Client: What is the starting design, and how does it sit on its target?

Consultant: It is a minibinder with two helices joined by a loop, set against a mostly helical patch of a DUF2384 domain-containing protein from Deefgea. The structures and binding effects we discuss are computed, so they are presumably reasonable guesses, but none is a measurement.

Client: These are the sequences I have.

Target: MLKMHELLNAAPLSQISYIRLGLLAQEAVSISVQYQISLSDIARVLHIPLRSLQYLVRQEQELSAVTSERLFRLARVASYASCIYGDLITTGNWLTRPNSVLNQMTPLSLLDTAYGGQEVERILRSIEYGLPV

Starting design: MSEKEVLELIMEKLKDASSSLLEARYVYKQNSGGSDNAKEVKKFFKKQLDILADAYDEAEELAN

Modelled complex:
């Protein structure tokens, strides 16, 4: 199985194939440690109970395709934000803090859907290029 | 706090401990290239994670 950073750099058809097969649940822990985002918050984005995520990680099992797609979206958006902020911890803080542009929702909380992901990416592009949000 | 509320707090703390231990296992794996102790350390993590999971289940039964 590819590690998340390798998957983020893979060709799109390879990314699709790995997501459909199911990413290792351990990749959620990798993101948690790298960005200092709690597993509880990650489980909310994945739409599974924290206990279920912990079980899958403990047993070294894969996520479903749907859950894997959500995790991949989180990783992709976090990677993009980290390029803008230049720091993993600052990125995690930005993702987990209420944002006034998002009616006090956290950017992380929007990553459970493709449309929410698009909105977070729009905000990141505005920050990157100094544009009004 | 009611007894149920106290048991639910204990359950939350056990989930926090499980998350912390899973993170520690991940960090160990990232730093343990070819360790002579790898098999014993893996057994250690499995044992402790299983104990925490069982403790949660017991607390849940007591709360309900």
């Amino acid at each position: 199985m590819l590690k998340m950073h390798e998957l983020l750099n893979a060709a799109p058809l390879s990314q699709i194939s790995y997501i459909r097969l199911g990413l290792l649940a351990q990749e959620a822990v990798s993101i948690s440690v790298q960005y200092q985002i709690s597993l509880s918050d990650i489980a909310r984005v994945l739409h599974i109970p924290l206990r279920s995520l912990q079980y899958l990680v403990r047993q070294e099992q894969e996520l479903s395709a749907v859950t894997s797609e959500r995790l991949f979206r989180l990783a992709r958006v976090a990677s993009y934000a980290s390029c803008i902020y230049g720091d993993l911890i600052t990125t995690g803080n930005w993702l987990t803090r209420p944002n006034s542009v998002l009616n006090q929702m956290t950017p992380l909380s929007l990553l459970d859907t493709a449309y929410g992901g698009q909105e977070v990416e729009r905000i990141l592009r505005s920050i990157e290029y100094g544009l009004p949000v | 706090m009611s007894e149920k509320e106290v048991l639910e707090l204990i359950m939350e703390k056990l989930k926090d401990a499980s998350s912390s231990l899973l993170e520690a296992r991940y960090v160990y794996k990232q730093n343990s290239g070819g360790s002579d102790n790898a098999k014993e350390v893996k057994k250690f993590f499995k044992k402790q994670l299983d104990i925490l999971a069982d403790a949660y289940d017991e607390a849940e039964e007591l709360a309900n």

Which residues meet?

Consultant: On the binder's first helix, Lys15, Ser19, Leu22 and Arg25 follow the target's helix from Leu50 to Arg58. Binder Glu23 and Tyr26 face a second stretch, from the target's Gln26 to Val33, and binder Lys29 pairs with its Glu60. The second helix attends to the target's arginines, with Leu49 and Asp50 at Arg58, and Tyr56 and Asp57 at Arg51. Each variant carries swaps in the binder and is compared with the parent sequence, meaning the best design so far.

Client: What happens with S19N+L49M?

Consultant: Predicted binding is far weaker. In the parent sequence, Ser19 touches the target's Leu39 and hydrogen-bonds to its Gln54, while Leu49 leans on its Arg58. The variant has no reliable placement, so its contacts are unknown. Asparagine may crowd a site that fits serine, but methionine could also be responsible.

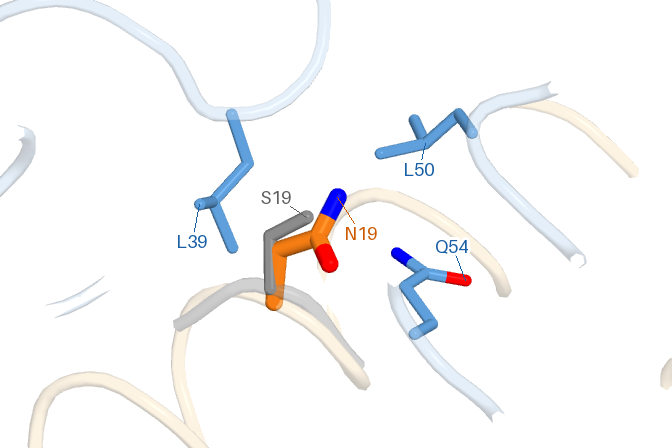
S19N overlaid on the earlier pose near Leu39, Leu50 and Gln54, with the old side chain gray, the new one orange and target residues blue. Dashes in these pictures mark polar contacts in a single prediction; only those that persist from model to model count as bonds in the text.

Client: And L22V+L49D?

Consultant: The modelled interface deteriorates sharply, leaving no trustworthy pose. Leu22, on the first helix, normally nestles against the target's Gln54, Val57 and Arg58, and valine has less reach. Aspartate might seem a natural partner for Arg58, but it removes the nonpolar surface that Leu49 lays against that side chain.

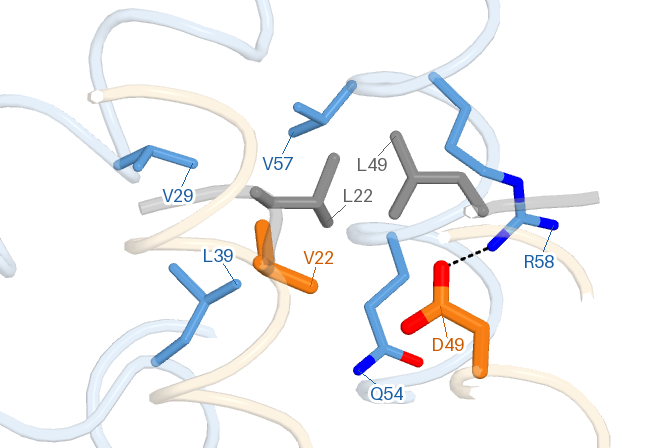
L22V+L49D beside the target's Val29, Leu39, Gln54, Val57 and Arg58.

Client: How about L22R+Y26K?

Consultant: Predicted binding is much weaker, and the binder's position becomes uncertain. Besides Leu22, this replaces Tyr26, whose ring covers the target's Gln26, Val29, Ser30 and Val33, with a hydrogen bond to Ser30. Putting flexible, positive side chains where these two pack is plausibly costly.

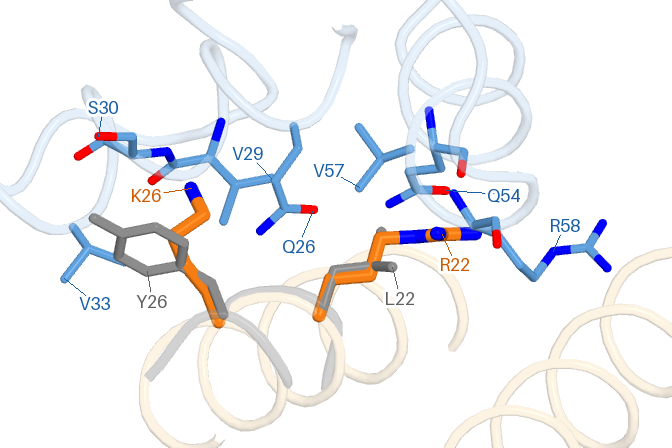
L22R+Y26K overlaid on the earlier pose, with target residues including Val29, Ser30, Val33, Val57 and Arg58.

Client: What does L22M+L49D do?

Consultant: The modelled interface deteriorates badly, with no dependable arrangement. Methionine keeps position 22 hydrophobic but changes the shape offered to the target's Val57 and its neighbors. Since L49D again removes the leucine beside the target's Arg58, methionine cannot be judged alone.

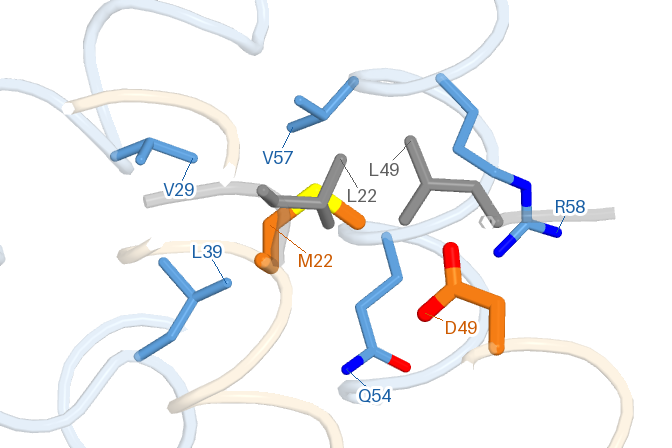
L22M+L49D beside the target's Val29, Leu39, Gln54, Val57 and Arg58.

Client: What about K13S+D36E?

Consultant: Predicted binding is stronger, and this becomes the parent sequence. Position 13 is on the first helix and position 36 in the loop, and neither has a steady target contact before or after. The binder does lose a positive charge, which might suit this arginine-bearing surface, but the contacts at these positions do not explain the gain.

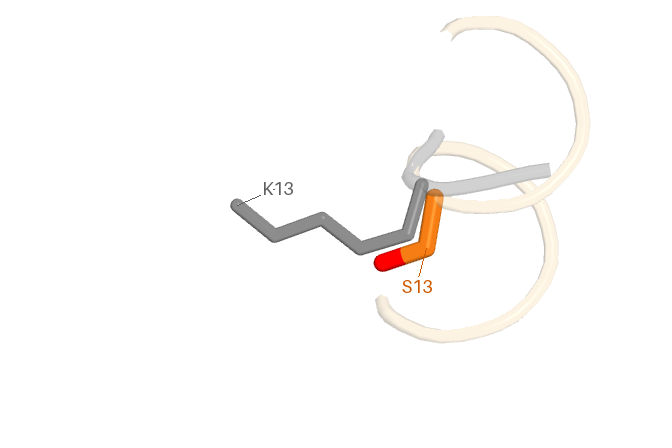
K13S, with no target residue close enough to be drawn.

Client: From there, how does L22V+K42Y fare?

Consultant: The modelled interface deteriorates severely, and no pose is convincing. Valine again shortens the side chain facing the target's Gln54, Val57 and Arg58. In the current parent sequence, Lys42 on the second helix forms a salt bridge with the target's Glu60, which uncharged tyrosine cannot reproduce. Either loss could matter.

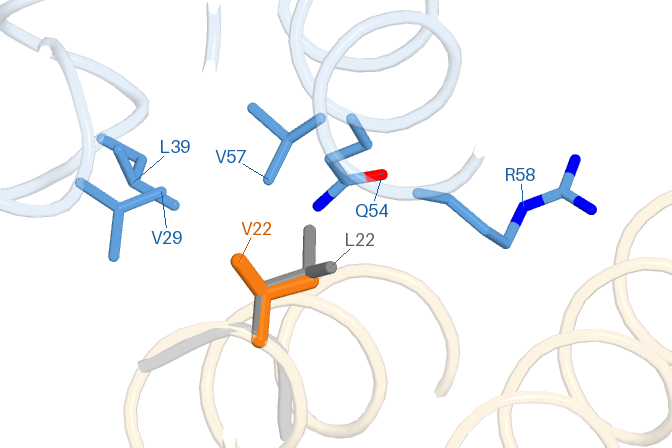
L22V overlaid on the earlier pose near the target's Val29, Leu39, Gln54, Val57 and Arg58.

Client: And S19K+R25F?

Consultant: Far weaker binding is predicted, without a settled placement. Lysine is much longer than the serine that bonds to the target's Gln54. Arg25 donates hydrogen bonds to the backbone of the target's Val57 and Arg58, and a phenylalanine ring has no donor to take over that job.

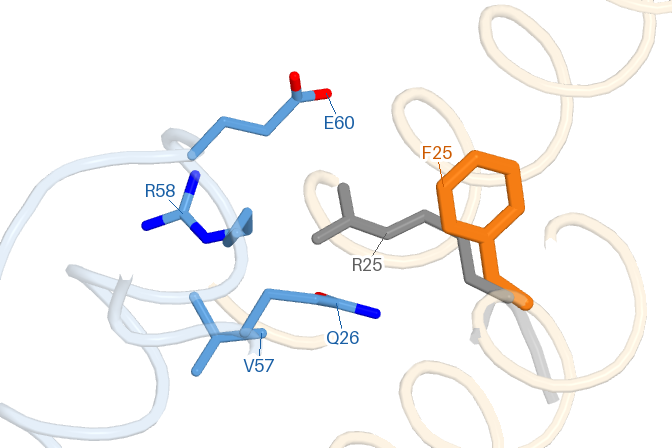
R25F overlaid on the earlier pose near the target's Gln26, Val57, Arg58 and Glu60.

Client: What comes of S19W+A53V?

Consultant: The modelled interface deteriorates greatly, and the binder has no clear resting place. Tryptophan puts a large ring where Ser19 meets the target's Gln54. Ala53, on the second helix, only grazes the target's Arg51 and Arg58, and valine adds bulk there while favoring a helix less. Crowding is a reasonable suspicion.

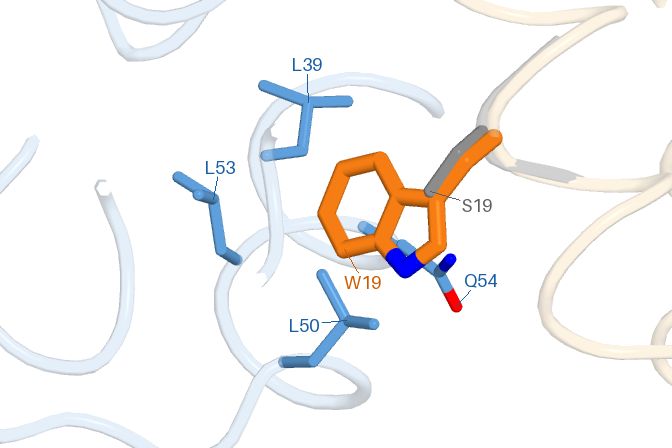
S19W overlaid on the earlier pose near the target's Leu39, Leu50, Leu53 and Gln54.

Client: How does K42R+Y56K turn out?

Consultant: Predicted binding is far weaker, with the pose unresolved. Arginine could in principle keep Lys42's salt bridge to the target's Glu60. Y56K looks more disruptive, since it replaces a ring resting on the target's Arg51 with a like charge, though the effects are not separated.

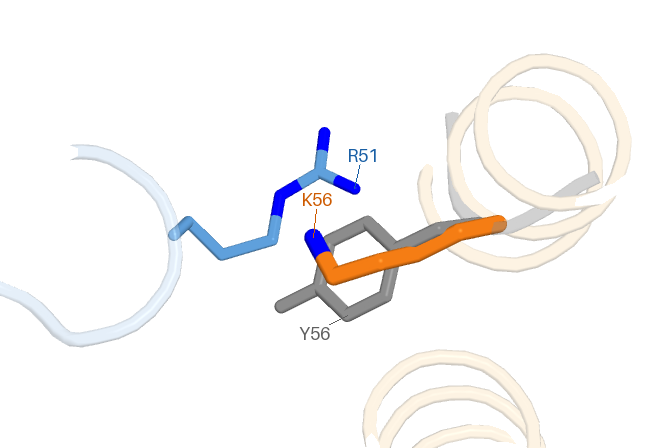
Y56K overlaid on the earlier pose beside the target's Arg51.

Client: And K15L+V27A?

Consultant: Predicted binding is essentially unchanged, so the parent sequence stays. Like lysine, Leu15 lies against the target's Leu50 and Arg51 and keeps the backbone hydrogen bond with its Gln54, suggesting that this site needs no positive charge. Ala27 loses valine's contact with the target's Val33, while binder Ala53 gains a backbone hydrogen bond with its Arg51. Small gains and losses may cancel.

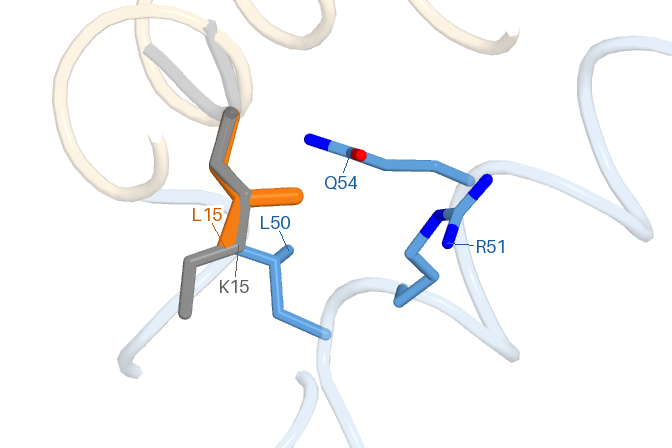
K15L beside the target's Leu50, Arg51 and Gln54.

Client: What about R25V+K42N?

Consultant: The modelled interface deteriorates drastically, leaving no credible pose. Valine cannot make Arg25's bonds to the target backbone at Val57 and Arg58, and neutral asparagine cannot make Lys42's salt bridge to its Glu60. Both helices thus probably lose a hold on the same end of the site.

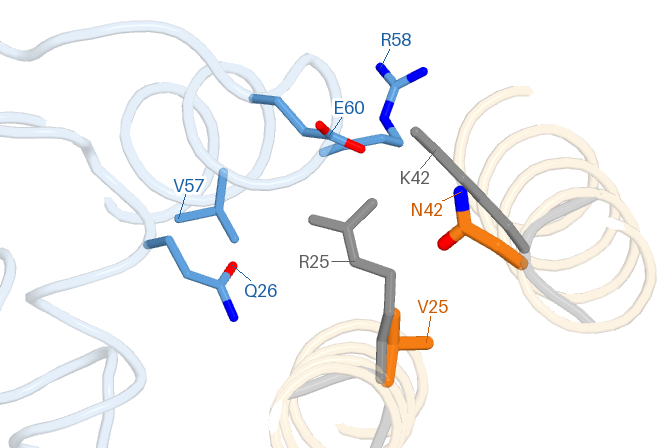
R25V+K42N overlaid on the earlier pose near the target's Gln26, Val57, Arg58 and Glu60.

Client: How does D50W+Y56W do?

Consultant: Binding is predicted to be much weaker, and the placement is unreliable. Tryptophans can stack against arginines, but here one removes Asp50's salt bridge with the target's Arg58, and the other enlarges the ring beside its Arg51. The lost charge, the added bulk or both may be responsible.

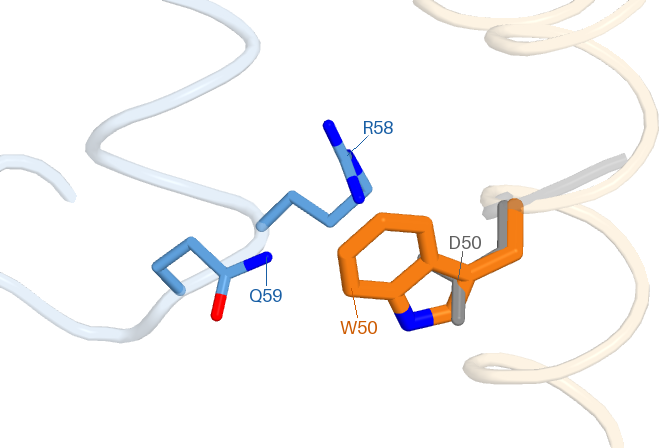
D50W overlaid on the earlier pose near the target's Arg58 and Gln59.

Client: And K15E+Q30E?

Consultant: The modelled interface improves, making this the parent sequence. Glu15 keeps lysine's contacts with the target's Leu50, Arg51 and Gln54, now with a negative charge near that arginine, though no salt bridge appears. Further along the first helix, Gln30 only brushes the target's Lys3, whereas Glu30 forms a salt bridge with it. Binder Lys29 loses its pairing with the target's Glu60. Better charge matching is a plausible explanation, but neither swap can take the credit alone.

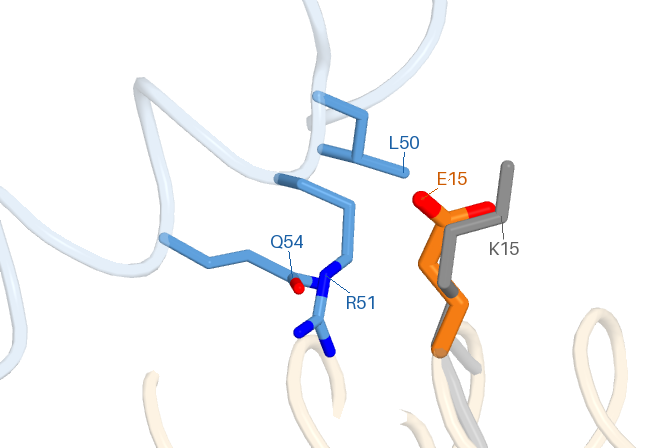
K15E beside the target's Leu50, Arg51 and Gln54.

Client: What happens with L22I+D57H?

Consultant: Predicted binding is far weaker, although a pose remains. Ile22 still meets the target's Gln54 and Val57, but trades its Arg58 for Val29 and Leu39. On the second helix, His57 has no steady contact, where Asp57 forms a salt bridge with the target's Arg51. Loosening the hold on both arginines may outweigh the new hydrophobic contacts.

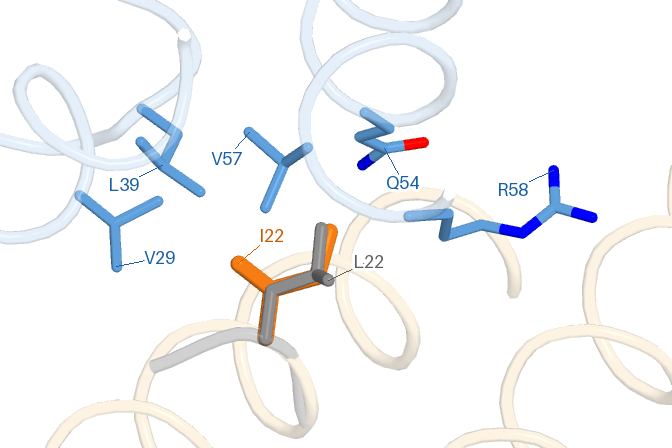
L22I beside the target's Val29, Leu39, Gln54, Val57 and Arg58.

Client: And S19D+Y56F?

Consultant: The modelled interface deteriorates steeply, and the binder cannot be placed with confidence. Aspartate brings extra bulk and a charge to where Ser19 meets the target's Leu39 and Gln54. Phenylalanine keeps a ring for the target's Arg51 but drops the hydroxyl. A poor fit at position 19 would agree with the other swaps there, without clearing phenylalanine.

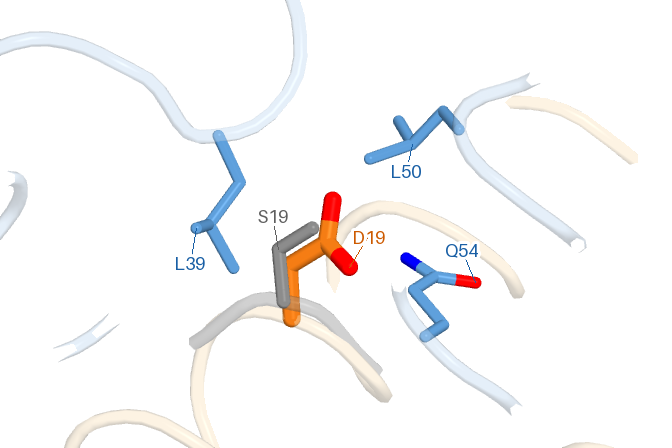
S19D overlaid on the earlier pose near the target's Leu39, Leu50 and Gln54.

Client: What does E15D+R25P give?

Consultant: Much weaker predicted binding. The shorter Asp15 keeps the target's Leu50 and the backbone bond with Gln54, but no longer reaches Arg51. Pro25 loses arginine's bonds to the target backbone and may distort the helix. Its neighbors' contacts shift too: Leu22 trades the target's Arg58 for Leu39, Tyr26 bonds to the backbone of the target's Gln26 instead of Ser30, and Val27 leaves the target's Val33.

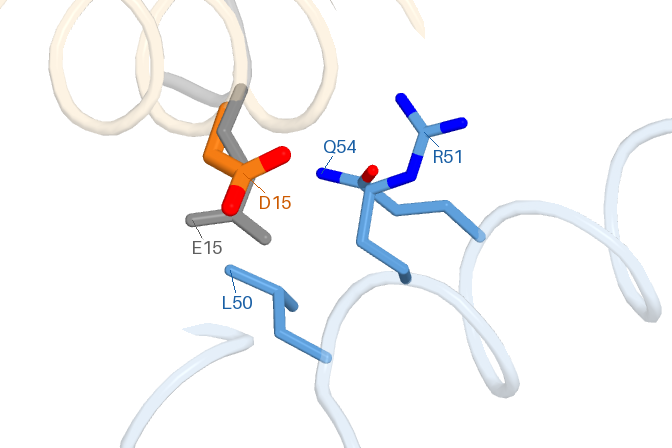
E15D beside the target's Leu50, Arg51 and Gln54.

Client: And R25V+D50R?

Consultant: The modelled interface deteriorates heavily, with no dependable pose. Valine gives up Arg25's bonds to the target backbone at Val57 and Arg58, while Arg50 puts a positive charge where aspartate pairs with that same Arg58. Lost hydrogen bonds and repulsion probably compound each other.

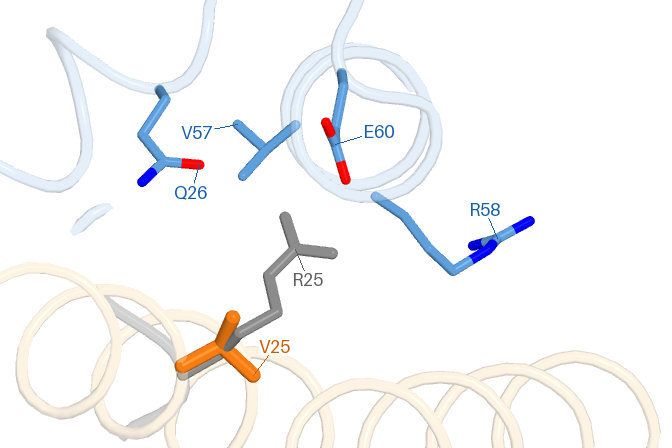
R25V overlaid on the earlier pose near the target's Gln26, Val57, Arg58 and Glu60.

Client: Which design comes out best overall?

Consultant: The one carrying K13S+K15E+Q30E+D36E. Its predicted binding is far stronger than the starting design's, and its interface is modelled with confidence.

Final design: MSEKEVLELIMESLEDASSSLLEARYVYKENSGGSENAKEVKKFFKKQLDILADAYDEAEELAN

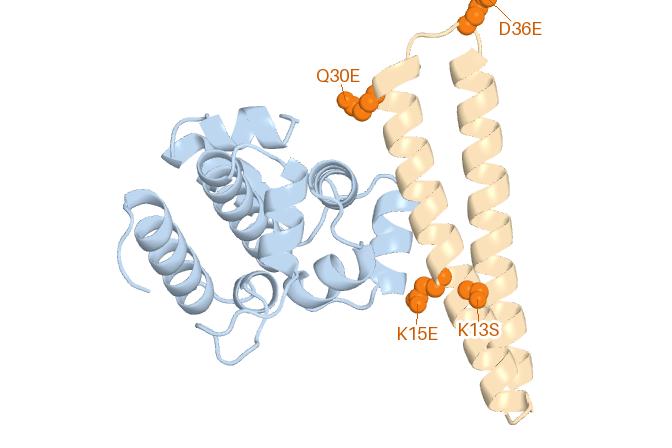
The whole final complex, with the target pale blue, the binder pale orange and side chains that differ from the start as orange spheres.

Client: So what does this target want from a binder?

Consultant: Every variant changes a pair of residues, so preferences at single positions are inferences. On the binder's first helix, the predictions favor a small hydrogen-bonding serine at 19 for the target's Gln54, leucine at 22 against its Val57 and Arg58, arginine at 25 for the backbone there, and tyrosine at 26 over its Val29, Ser30 and Val33. Position 15 accepts varied chemistry, apparently provided it reaches the target's Leu50 and Arg51.

They also favor complementary charges: binder Glu15 near the target's Arg51, Glu30 for its Lys3, and Lys42 for its Glu60. Each of the target's two interface arginines is served by a packing partner and an acid, Leu49 and Asp50 for Arg58, and Tyr56 and Asp57 for Arg51. The predictions argue against enlarging Ser19, reshaping Leu22, replacing Arg25 with a nonpolar residue, or stripping those arginines of their partners, especially in exchange for a positive charge.